# Computational notebook: a three-helix minibinder against a CheW-like domain

The target is a CheW-like domain containing protein from unclassified Picosynechococcus.

Target sequence: MPIVTTEVDYFRAQLYPPREHQPLAKTKLLVPLQDIAEVVTIQRQDICPIPGVAPGILGVANQRGQLIWIMDLCEIRGDEAASKRLNPQEKLTIMLLQQAQGQVGCVVAQLQGIVSLDLQQGQKIEAQWQTFYPFCDRQLSEGEDWAFLLDIMQLFEYLQMG

Starting binder sequence: MKKKIRNRLLRQQLAVIAANIQLIDSRLKKYEITEEIKEEFKESMEDIKEEFKAIRNASDDDDEELSKEFEKVFKKMNELEKKISKL

Folding the sequences together gives this model.
């Protein structure tokens, strides 16, 4: 008799790597579907930088009459994100993440569709990777690469501290 | 010469449309659908249709791979709209 497993749906996306940090080719993020409100595009020039914000925050954008924070998770340590090297008129792909207290936009390089994963799969994130992905508690092996599972509660706590 | 950049941007926008279709489709399977949620899905579907129309009108028909990508998303969009109409 097979052991009952709990599968959770995730949206898989590829993040922009930092220019000066090359830990792995293509970095993948897994975001629980329940945490995603929608996916949009925003022109880079329409993101208004705000002085004194925490690392990884690109600024704010007006989305349907609401100001939302826009983040690039690979920029957490203050390194310039690849997304900032794009032409100001180019559009960024943004996953709008939602909690009871509001929305935040997360920049991604590529959308890779929905996958279903068993909650028992993967392992606790290793310390070497948590420096680059501080909002992720787990990692999953994908061949020679890793996918990292986002914890939206930690992301919103980061924004409240900044 | 500028066509390569334009087609990359069109594919980006098409991928966004496809992602939103997948999100709504997944939610139809998981939530108890109230009249408010049904109306939200209908509004989102209308937004998706308008966005698809706009990028389709902006594209040339001379990129065969891109044209097939548009057709694939169009089919998924219509399938989702049919599911929503049955709520």
């Amino acid at each position: 008799m097979p052991i009952v497993t709990t599968e959770v749906d995730y949206f898989r996306a590829q993040l922009y790597p930092p220019r000066e940090h090359q830990p792995l080719a293509k970095t993948k993020l897994l975001v629980p579907l329940q945490d995603i409100a929608e996916v949009v595009t925003i022109q880079r020039q329409d993101i208004c930088p705000i002085p004194g914000v925490a690392p990884g925050i690109l600024g704010v954008a007006n989305q349907r009459g609401q100001l939302i924070w826009i983040m690039d998770l690979c920029e957490i340590r203050g390194d310039e994100a690849a997304s900032k090297r794009l032409n100001p008129q180019e559009k960024l792909t943004i996953m709008l993440l939602q909690q009871a207290q509001g929305q935040v936009g997360c920049v991604v390089a590529q959308l890779q569709g929905i996958v279903s994963l068993d909650l028992q799969q993967g392992q606790k994130i290793e310390a070497q990777w948590q420096t680059f992905y501080p909002f992720c508690d787990r990692q999953l092996s994908e061949g020679e690469d890793w996918a990292f599972l986002l914890d939206i509660m930690q992301l919103f706590e980061y924004l409240q501290m900044g | 010469m500028k066509k390569k950049i334009r087609n990359r941007l069109l594919r980006q926008q098409l991928a966004v449309i496809a992602a939103n279709i997948q999100l709504i489709d997944s939610r139809l399977k998981k939530y108890e659908i109230t009249e408010e949620i049904k109306e939200e899905f209908k509004e989102s579907m209308e937004d998706i249709k308008e966005e698809f129309k706009a990028i389709r009108n902006a594209s040339d028909d001379d990129d065969e791979e891109l044209s097939k990508e548009f057709e694939k998303v169009f089919k998924k969009m219509n399938e989702l709209e049919k599911k929503i109409s049955k709520l």

Every structure and every binding outcome below is inferred by computation; nothing here has been measured.

## V16F and K30N

Two changes fall in the binder's first helix: V to F at position 16 and K to N at position 30. Following them, binding to the target is predicted to be greatly reduced, so the starting design remains the working design. V16 packs against the target's V39 and V40, and K30 forms a salt bridge with the target's D9. The changed complex has no reliable placement, so its new contacts cannot be read. One likely factor is that N is neutral and cannot replace K30's charge pairing.

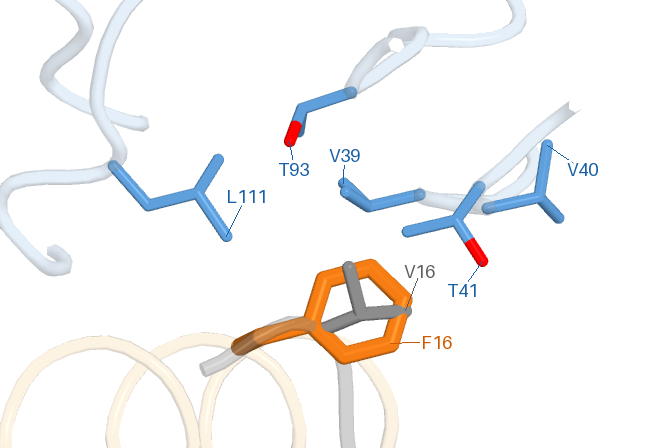
V16F in close-up, with the old side chain in gray, the new one in orange and target residues V39, V40, T41, T93 and L111 in blue. The close-ups each come from a single predicted structure, whose polar contacts are dashed; some don't hold up in repeat predictions, and the text doesn't count them.

## V16F and Q22E

V to F at position 16 is now paired with Q to E at position 22, also in the first helix. Together they appear to impair predicted binding to the target severely, and the working design stands. Q22 normally packs on I114 of the target, while V16 covers V39 and V40. Again the model gives no dependable pose. F is much bulkier than V, which may be hard to fit here, but the pair does not separate that from the new charge at position 22.

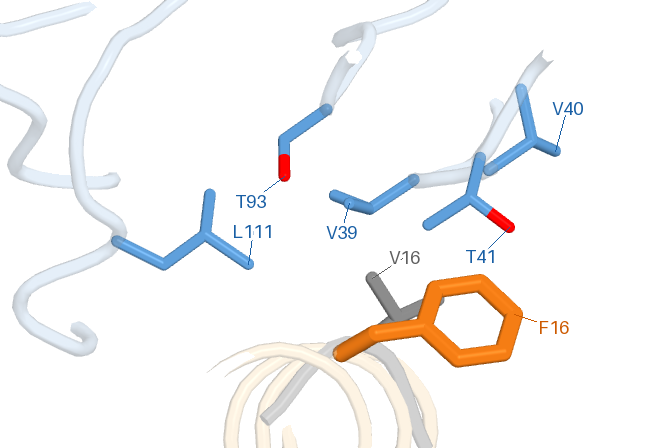
V16F in close-up, shown with target residues V39, V40, T41, T93 and L111.

## V16A and R27H

Here position 16 goes from V to A, and position 27, further along the same helix, from R to H. The predicted interface with the target after these changes is plausibly less stable, and the design is not carried forward. A16 only grazes V39, T41 and L111. R27 had hydrogen-bonded to the backbone of I36, and H27 holds no lasting contact. L23 also stops packing on F11. The smaller A probably buries less nonpolar surface than V, though the loss at position 27 may matter as much.

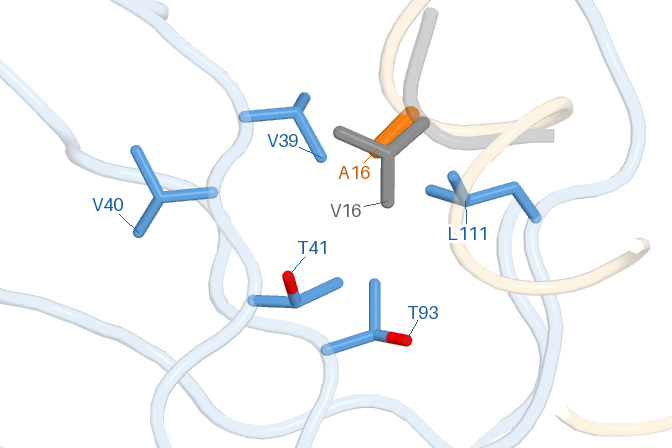
V16A in close-up, shown with target residues V39, V40, T41, T93 and L111.

## K75Q and E81R

Both changes are in the third helix: K to Q at position 75 and E to R at position 81. Following them, binding to the target is predicted to be greatly enhanced, and this becomes the working design. Neither original residue has a steady target contact, and Q75 gains none. R81 packs on the target's E38 and forms a salt bridge with it, although it also sits near the like-charged R64. Reversing the charge at position 81 plausibly helps by pairing with E38, but the two changes are not tested apart.

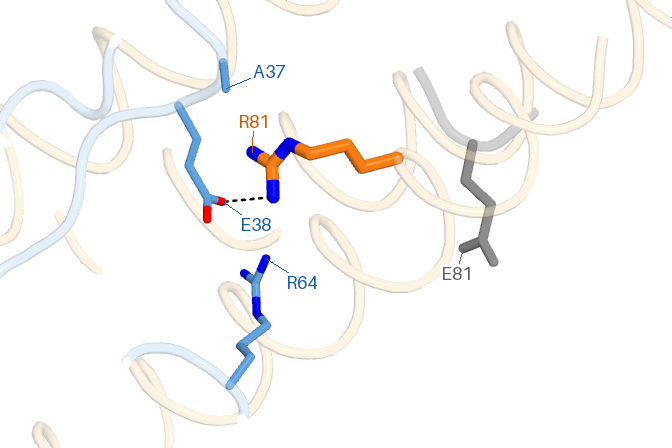
E81R in close-up, with the old binder laid onto the new pose and target residues A37, E38 and R64 drawn.

## Q22N and L23Y

Two neighbors in the first helix change: Q to N at position 22 and L to Y at position 23. They appear to impair predicted binding to the target severely, so the working design keeps Q22 and L23. In it, Q22 packs on I114, and L23 packs on F11, I36 and E38 of the target. The variant has no trustworthy pose, so the replacement contacts are unknown. Y brings a larger, more polar side chain than L, which may suit this largely nonpolar contact less well.

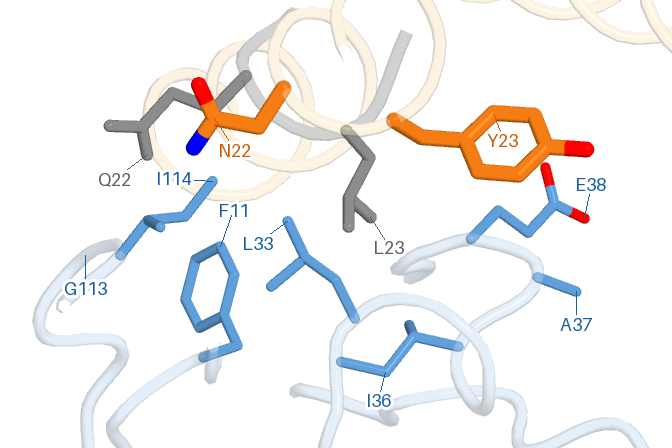
L23Y and Q22N in close-up, with the variant laid onto the earlier design's pose and target residues F11, L33, I36, A37, E38, G113 and I114 drawn.

## S26Y and S67D

S to Y at position 26 is in the first helix, and S to D at position 67 is in the third. The predicted interface with the target after these changes is plausibly as stable as before, and the working design is kept. S26 lies lightly against D9 and L33, whereas Y26 packs on both. Position 67 has no steady target contact in either form. The larger aromatic ring finds more to touch, yet the added contact brings no clear predicted gain.

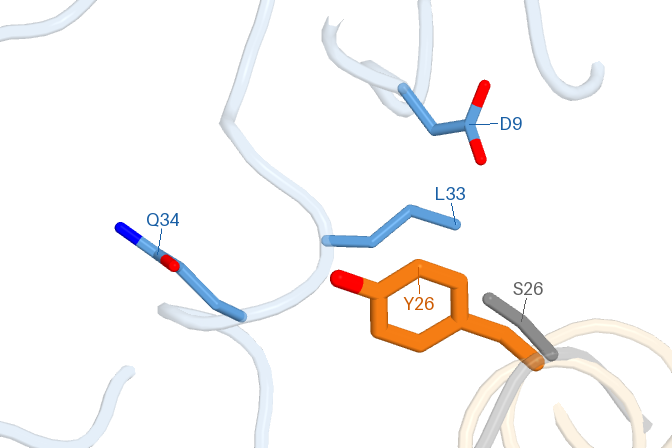
S26Y in close-up, shown with target residues D9, L33 and Q34.

## Q13E and N78S

The changes are Q to E at position 13, in the first helix, and N to S at position 78, in the third. Following them, binding to the target is predicted to be enhanced, and this design becomes the working one. Q13 makes only light contact with T41 and K91. E13 hydrogen-bonds to T41, packs on it and forms a salt bridge with K91. N78 gives up a slight touch on R64, and L23 no longer packs on E38. The new negative charge opposite K91 is a plausible source of the gain, though S78 arrives with it.

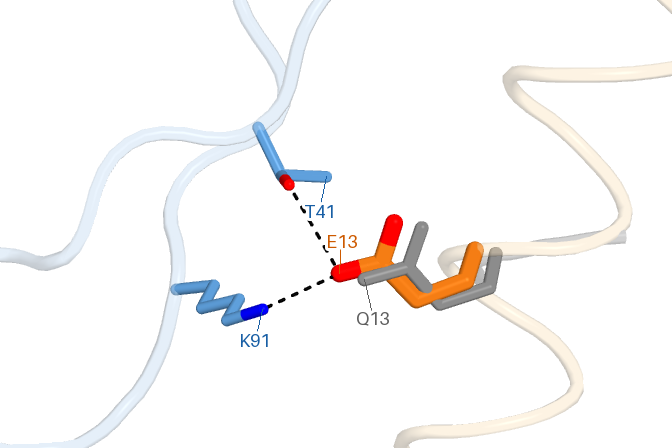
Q13E in close-up, shown with target residues T41 and K91.

## A19G and N20K

Adjacent positions in the first helix change: A to G at 19 and N to K at 20. Together they appear to impair predicted binding to the target, and the working design is unchanged. A19 packs on F11 and V39, while G19 merely brushes them. N20's hydrogen bond to the backbone of V39 gives way to packing by K20. V16 gains packing on T41 and L23 on V39, evidently without making up the difference. G has no side chain to fill the space A19 occupied, which may be part of the cost.

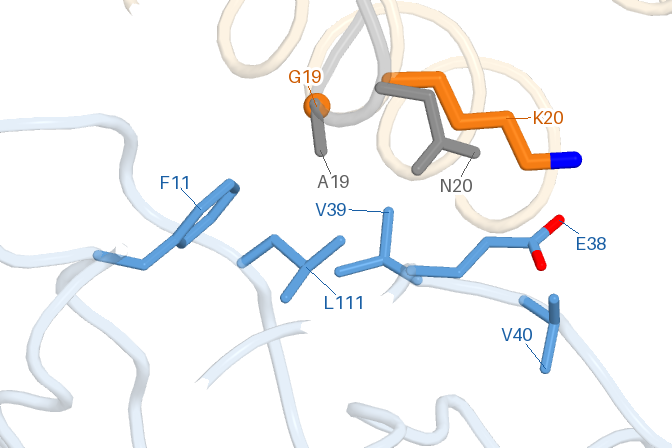
N20K and A19G in close-up, shown with target residues F11, E38, V39, V40 and L111.

## F74A and S78N

Both changes are in the third helix: F to A at position 74 and S to N at position 78. The predicted interface with the target after them is plausibly as stable as before, and the working design stays. None of the four side chains, old or new, holds a steady target contact. That distance from the target plausibly explains why even the large cut from F to A leaves the prediction level.

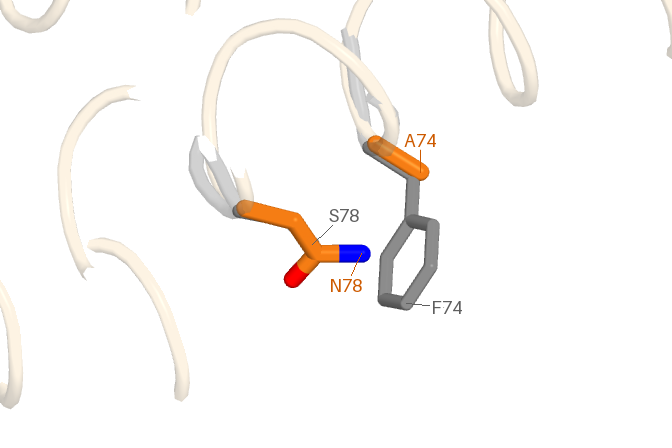
F74A and S78N in close-up, with no target residue near enough to be drawn.

## E13N and R27F

In the first helix, position 13 goes from E to N and position 27 from R to F. Following these changes, binding to the target is predicted to be reduced, and the working design retains E13 and R27. N13 loses every steady contact that E13 had with T41 and K91, and F27 loses the hydrogen bond to the backbone of I36. V16 also drops V40, and K30 its salt bridge with D9. R81 gains packing on E38 and a hydrogen bond to the backbone of A37. N and F both lack the charge of the residues they replace, a likely contributor.

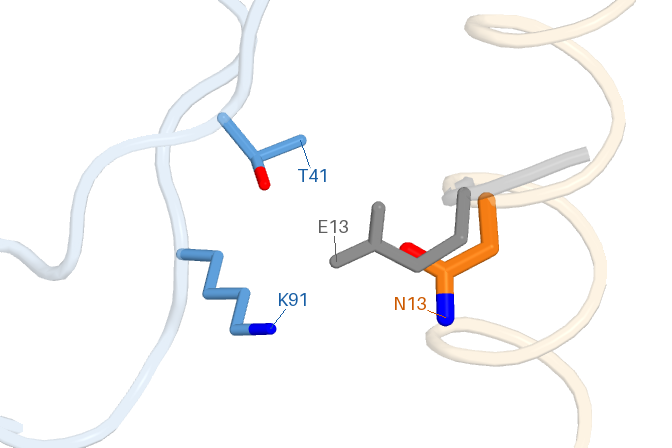
E13N in close-up, shown with target residues T41 and K91.

## K29R and F74A

K to R at position 29, in the first helix, joins F to A at position 74, in the third. These changes appear to have no effect on predicted binding to the target, so the working design continues. K29 has no steady target contact, and R29 only skims D9. Position 74 remains clear of the target. Swapping one positive side chain for another is a mild change, consistent with the level result.

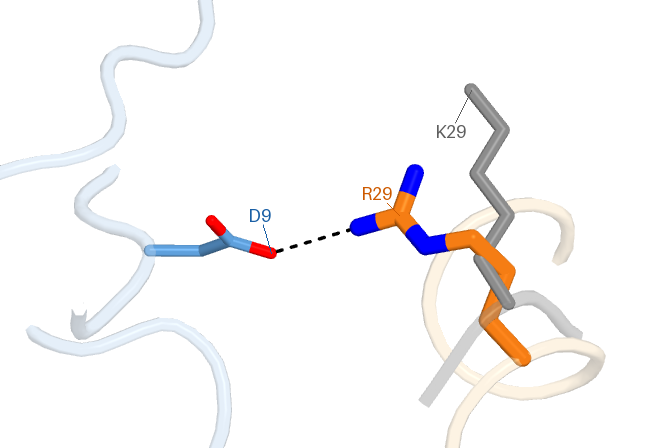
K29R in close-up, shown with target residue D9.

## I55A and E71D

I to A at position 55 is in the second helix, and E to D at position 71 is in the third. The predicted interface with the target after these changes is plausibly as stable as before, and the working design is kept. Neither position has a steady target contact before or after. With both side chains away from the interface, there is little direct reason for binding to shift.

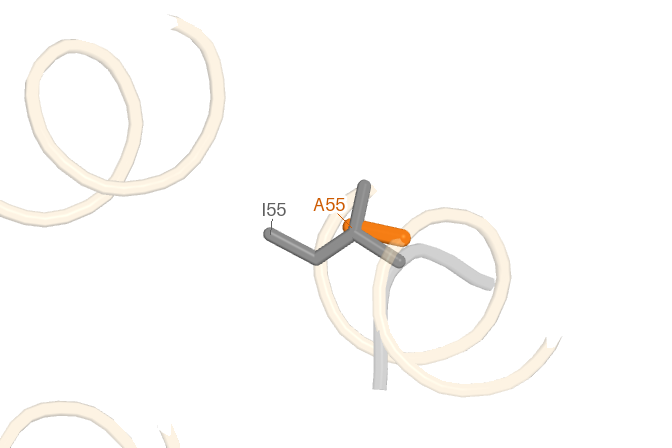
I55A in close-up, with no target residue near enough to be drawn.

## Q22S and Y31M

Q to S at position 22 is in the first helix, and Y to M at position 31 is in the loop after it. Following these changes, binding to the target is predicted to be greatly reduced, and the working design stands. S22 still packs on I114, as Q22 does. Y31 loses only a light touch on Q34. Contacts this similar do not account for so large a drop.

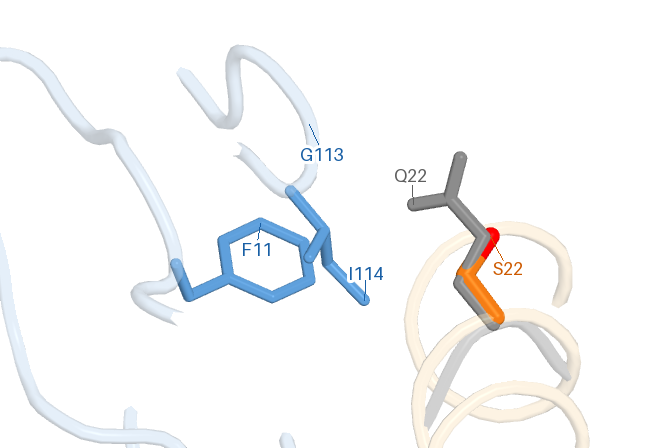
Q22S in close-up, shown with target residues F11, G113 and I114.

## E13S and L23E

Two first-helix positions change: E to S at 13 and L to E at 23. Together they appear to have no effect on predicted binding to the target, and the working design is retained. This is surprising on contacts alone. S13 lightly touches F11, V39 and L111 in place of its ties to T41 and K91, and E23 swaps packing on F11, L33 and I36 for a slight touch on K91. The binder also sits differently, so the contacts do not explain the level result.

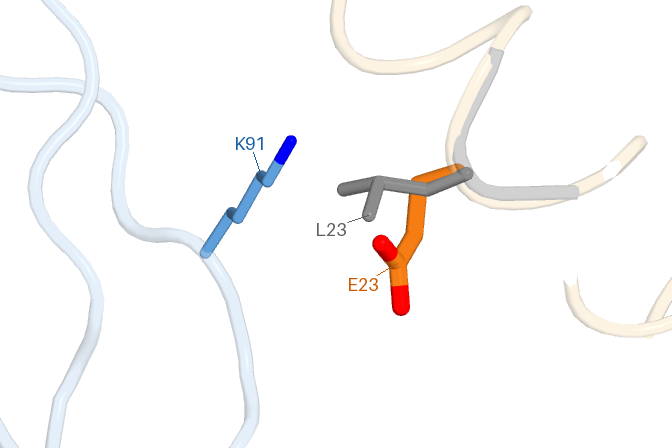
L23E in close-up, with the old binder laid onto the new pose and target residue K91 drawn.

## L23E and R27H

L to E at position 23 returns, now with R to H at position 27 in the same helix. The predicted interface with the target after these changes is plausibly far less stable, and the working design stays. L23's nonpolar packing disappears, as does R27's hydrogen bond to the backbone of I36. The pose shifts again, this time leaving E23 near the target's E90. Repulsion between these like charges may contribute.

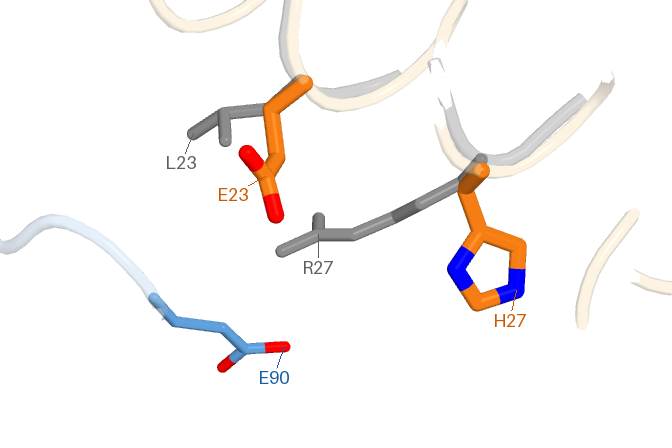
L23E and R27H in close-up, with the old binder laid onto the new pose and target residue E90 drawn.

## R8L and E13N

In the first helix, R becomes L at position 8 and E becomes N at position 13. Following these changes, binding to the target is predicted to be greatly reduced, so R8 and E13 remain. R8 forms a salt bridge with E90, and L8 has no steady contact. N13 only lightly touches T41 and K91. The pair removes charged partners for both E90 and K91, a plausible reason for the large loss.

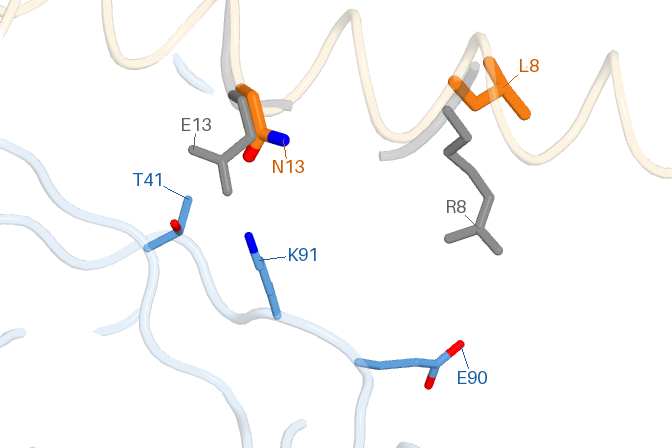
E13N and R8L in close-up, shown with target residues T41, E90 and K91.

## E13D and N20A

The first helix changes again, with E to D at position 13 and N to A at position 20. These changes appear to impair predicted binding to the target severely, and the working design is not replaced. D13 keeps the hydrogen bond to T41 and the salt bridge with K91 but loses the packing on T41. A20 cannot make N20's side-chain hydrogen bond to the backbone of V39, which may weigh more. New packing by L9 on K91, V16 on T41 and A19 on L111 does not rescue the prediction.

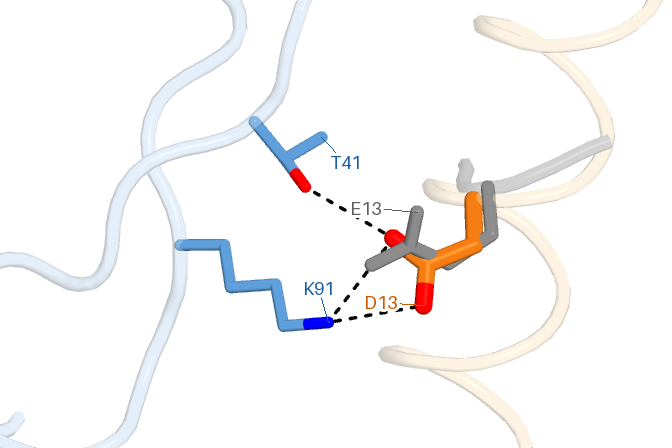
E13D in close-up, shown with target residues T41 and K91.

## The final design

The overall best is the design carrying K75Q, E81R, Q13E and N78S, predicted to bind far better than the start.

Final binder sequence: MKKKIRNRLLRQELAVIAANIQLIDSRLKKYEITEEIKEEFKESMEDIKEEFKAIRNASDDDDEELSKEFEKVFQKMSELRKKISKL

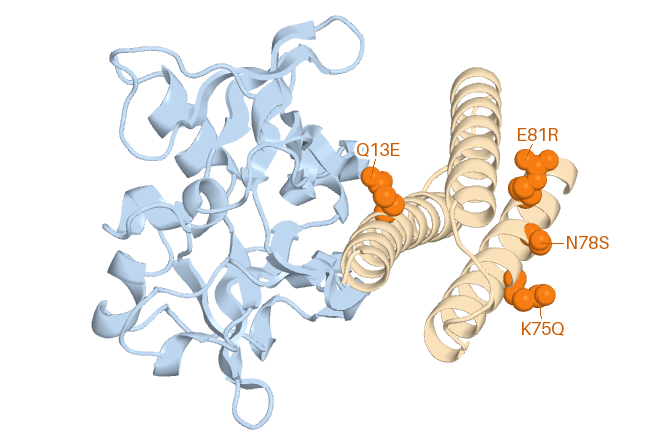
The whole final complex, with the target in pale blue, the binder in pale orange and the side chains that differ from the start as orange spheres.

## What this target wants from a binder

The predictions favor a first helix that carries nearly the whole interface. Its nonpolar center is V16 on V39 and V40, A19 on F11 and V39, and L23 on F11, L33 and I36. Compact nonpolar side chains are favored at 16 and 19: F and A at 16, and G at 19, all sit in weaker designs. L is the safer choice at 23, although E there gives one level result and one large loss.

Around that center, charge should complement the target: R8 toward E90, E13 toward K91 and K30 toward D9. At 13, N and D appear only in weaker designs, while S with L23E comes out level, so E is favored but not proven essential. N20 and R27 hydrogen-bond to the backbone of V39 and I36, and every replacement tried loses that bond in a weaker design. Q22 is also best kept, since E, N and S all accompany large losses, though always beside another change.

In the third helix, R81 is favored over E, with some doubt: it came with K75Q, and its pairing with E38 is not among the steady contacts of the final model. Positions 55, 67, 71, 74 and 78 lie away from the target and tolerate the changes tried in level designs. What to avoid is clearest at the center of the first helix: excess bulk, lost packing, and charges that face their own kind.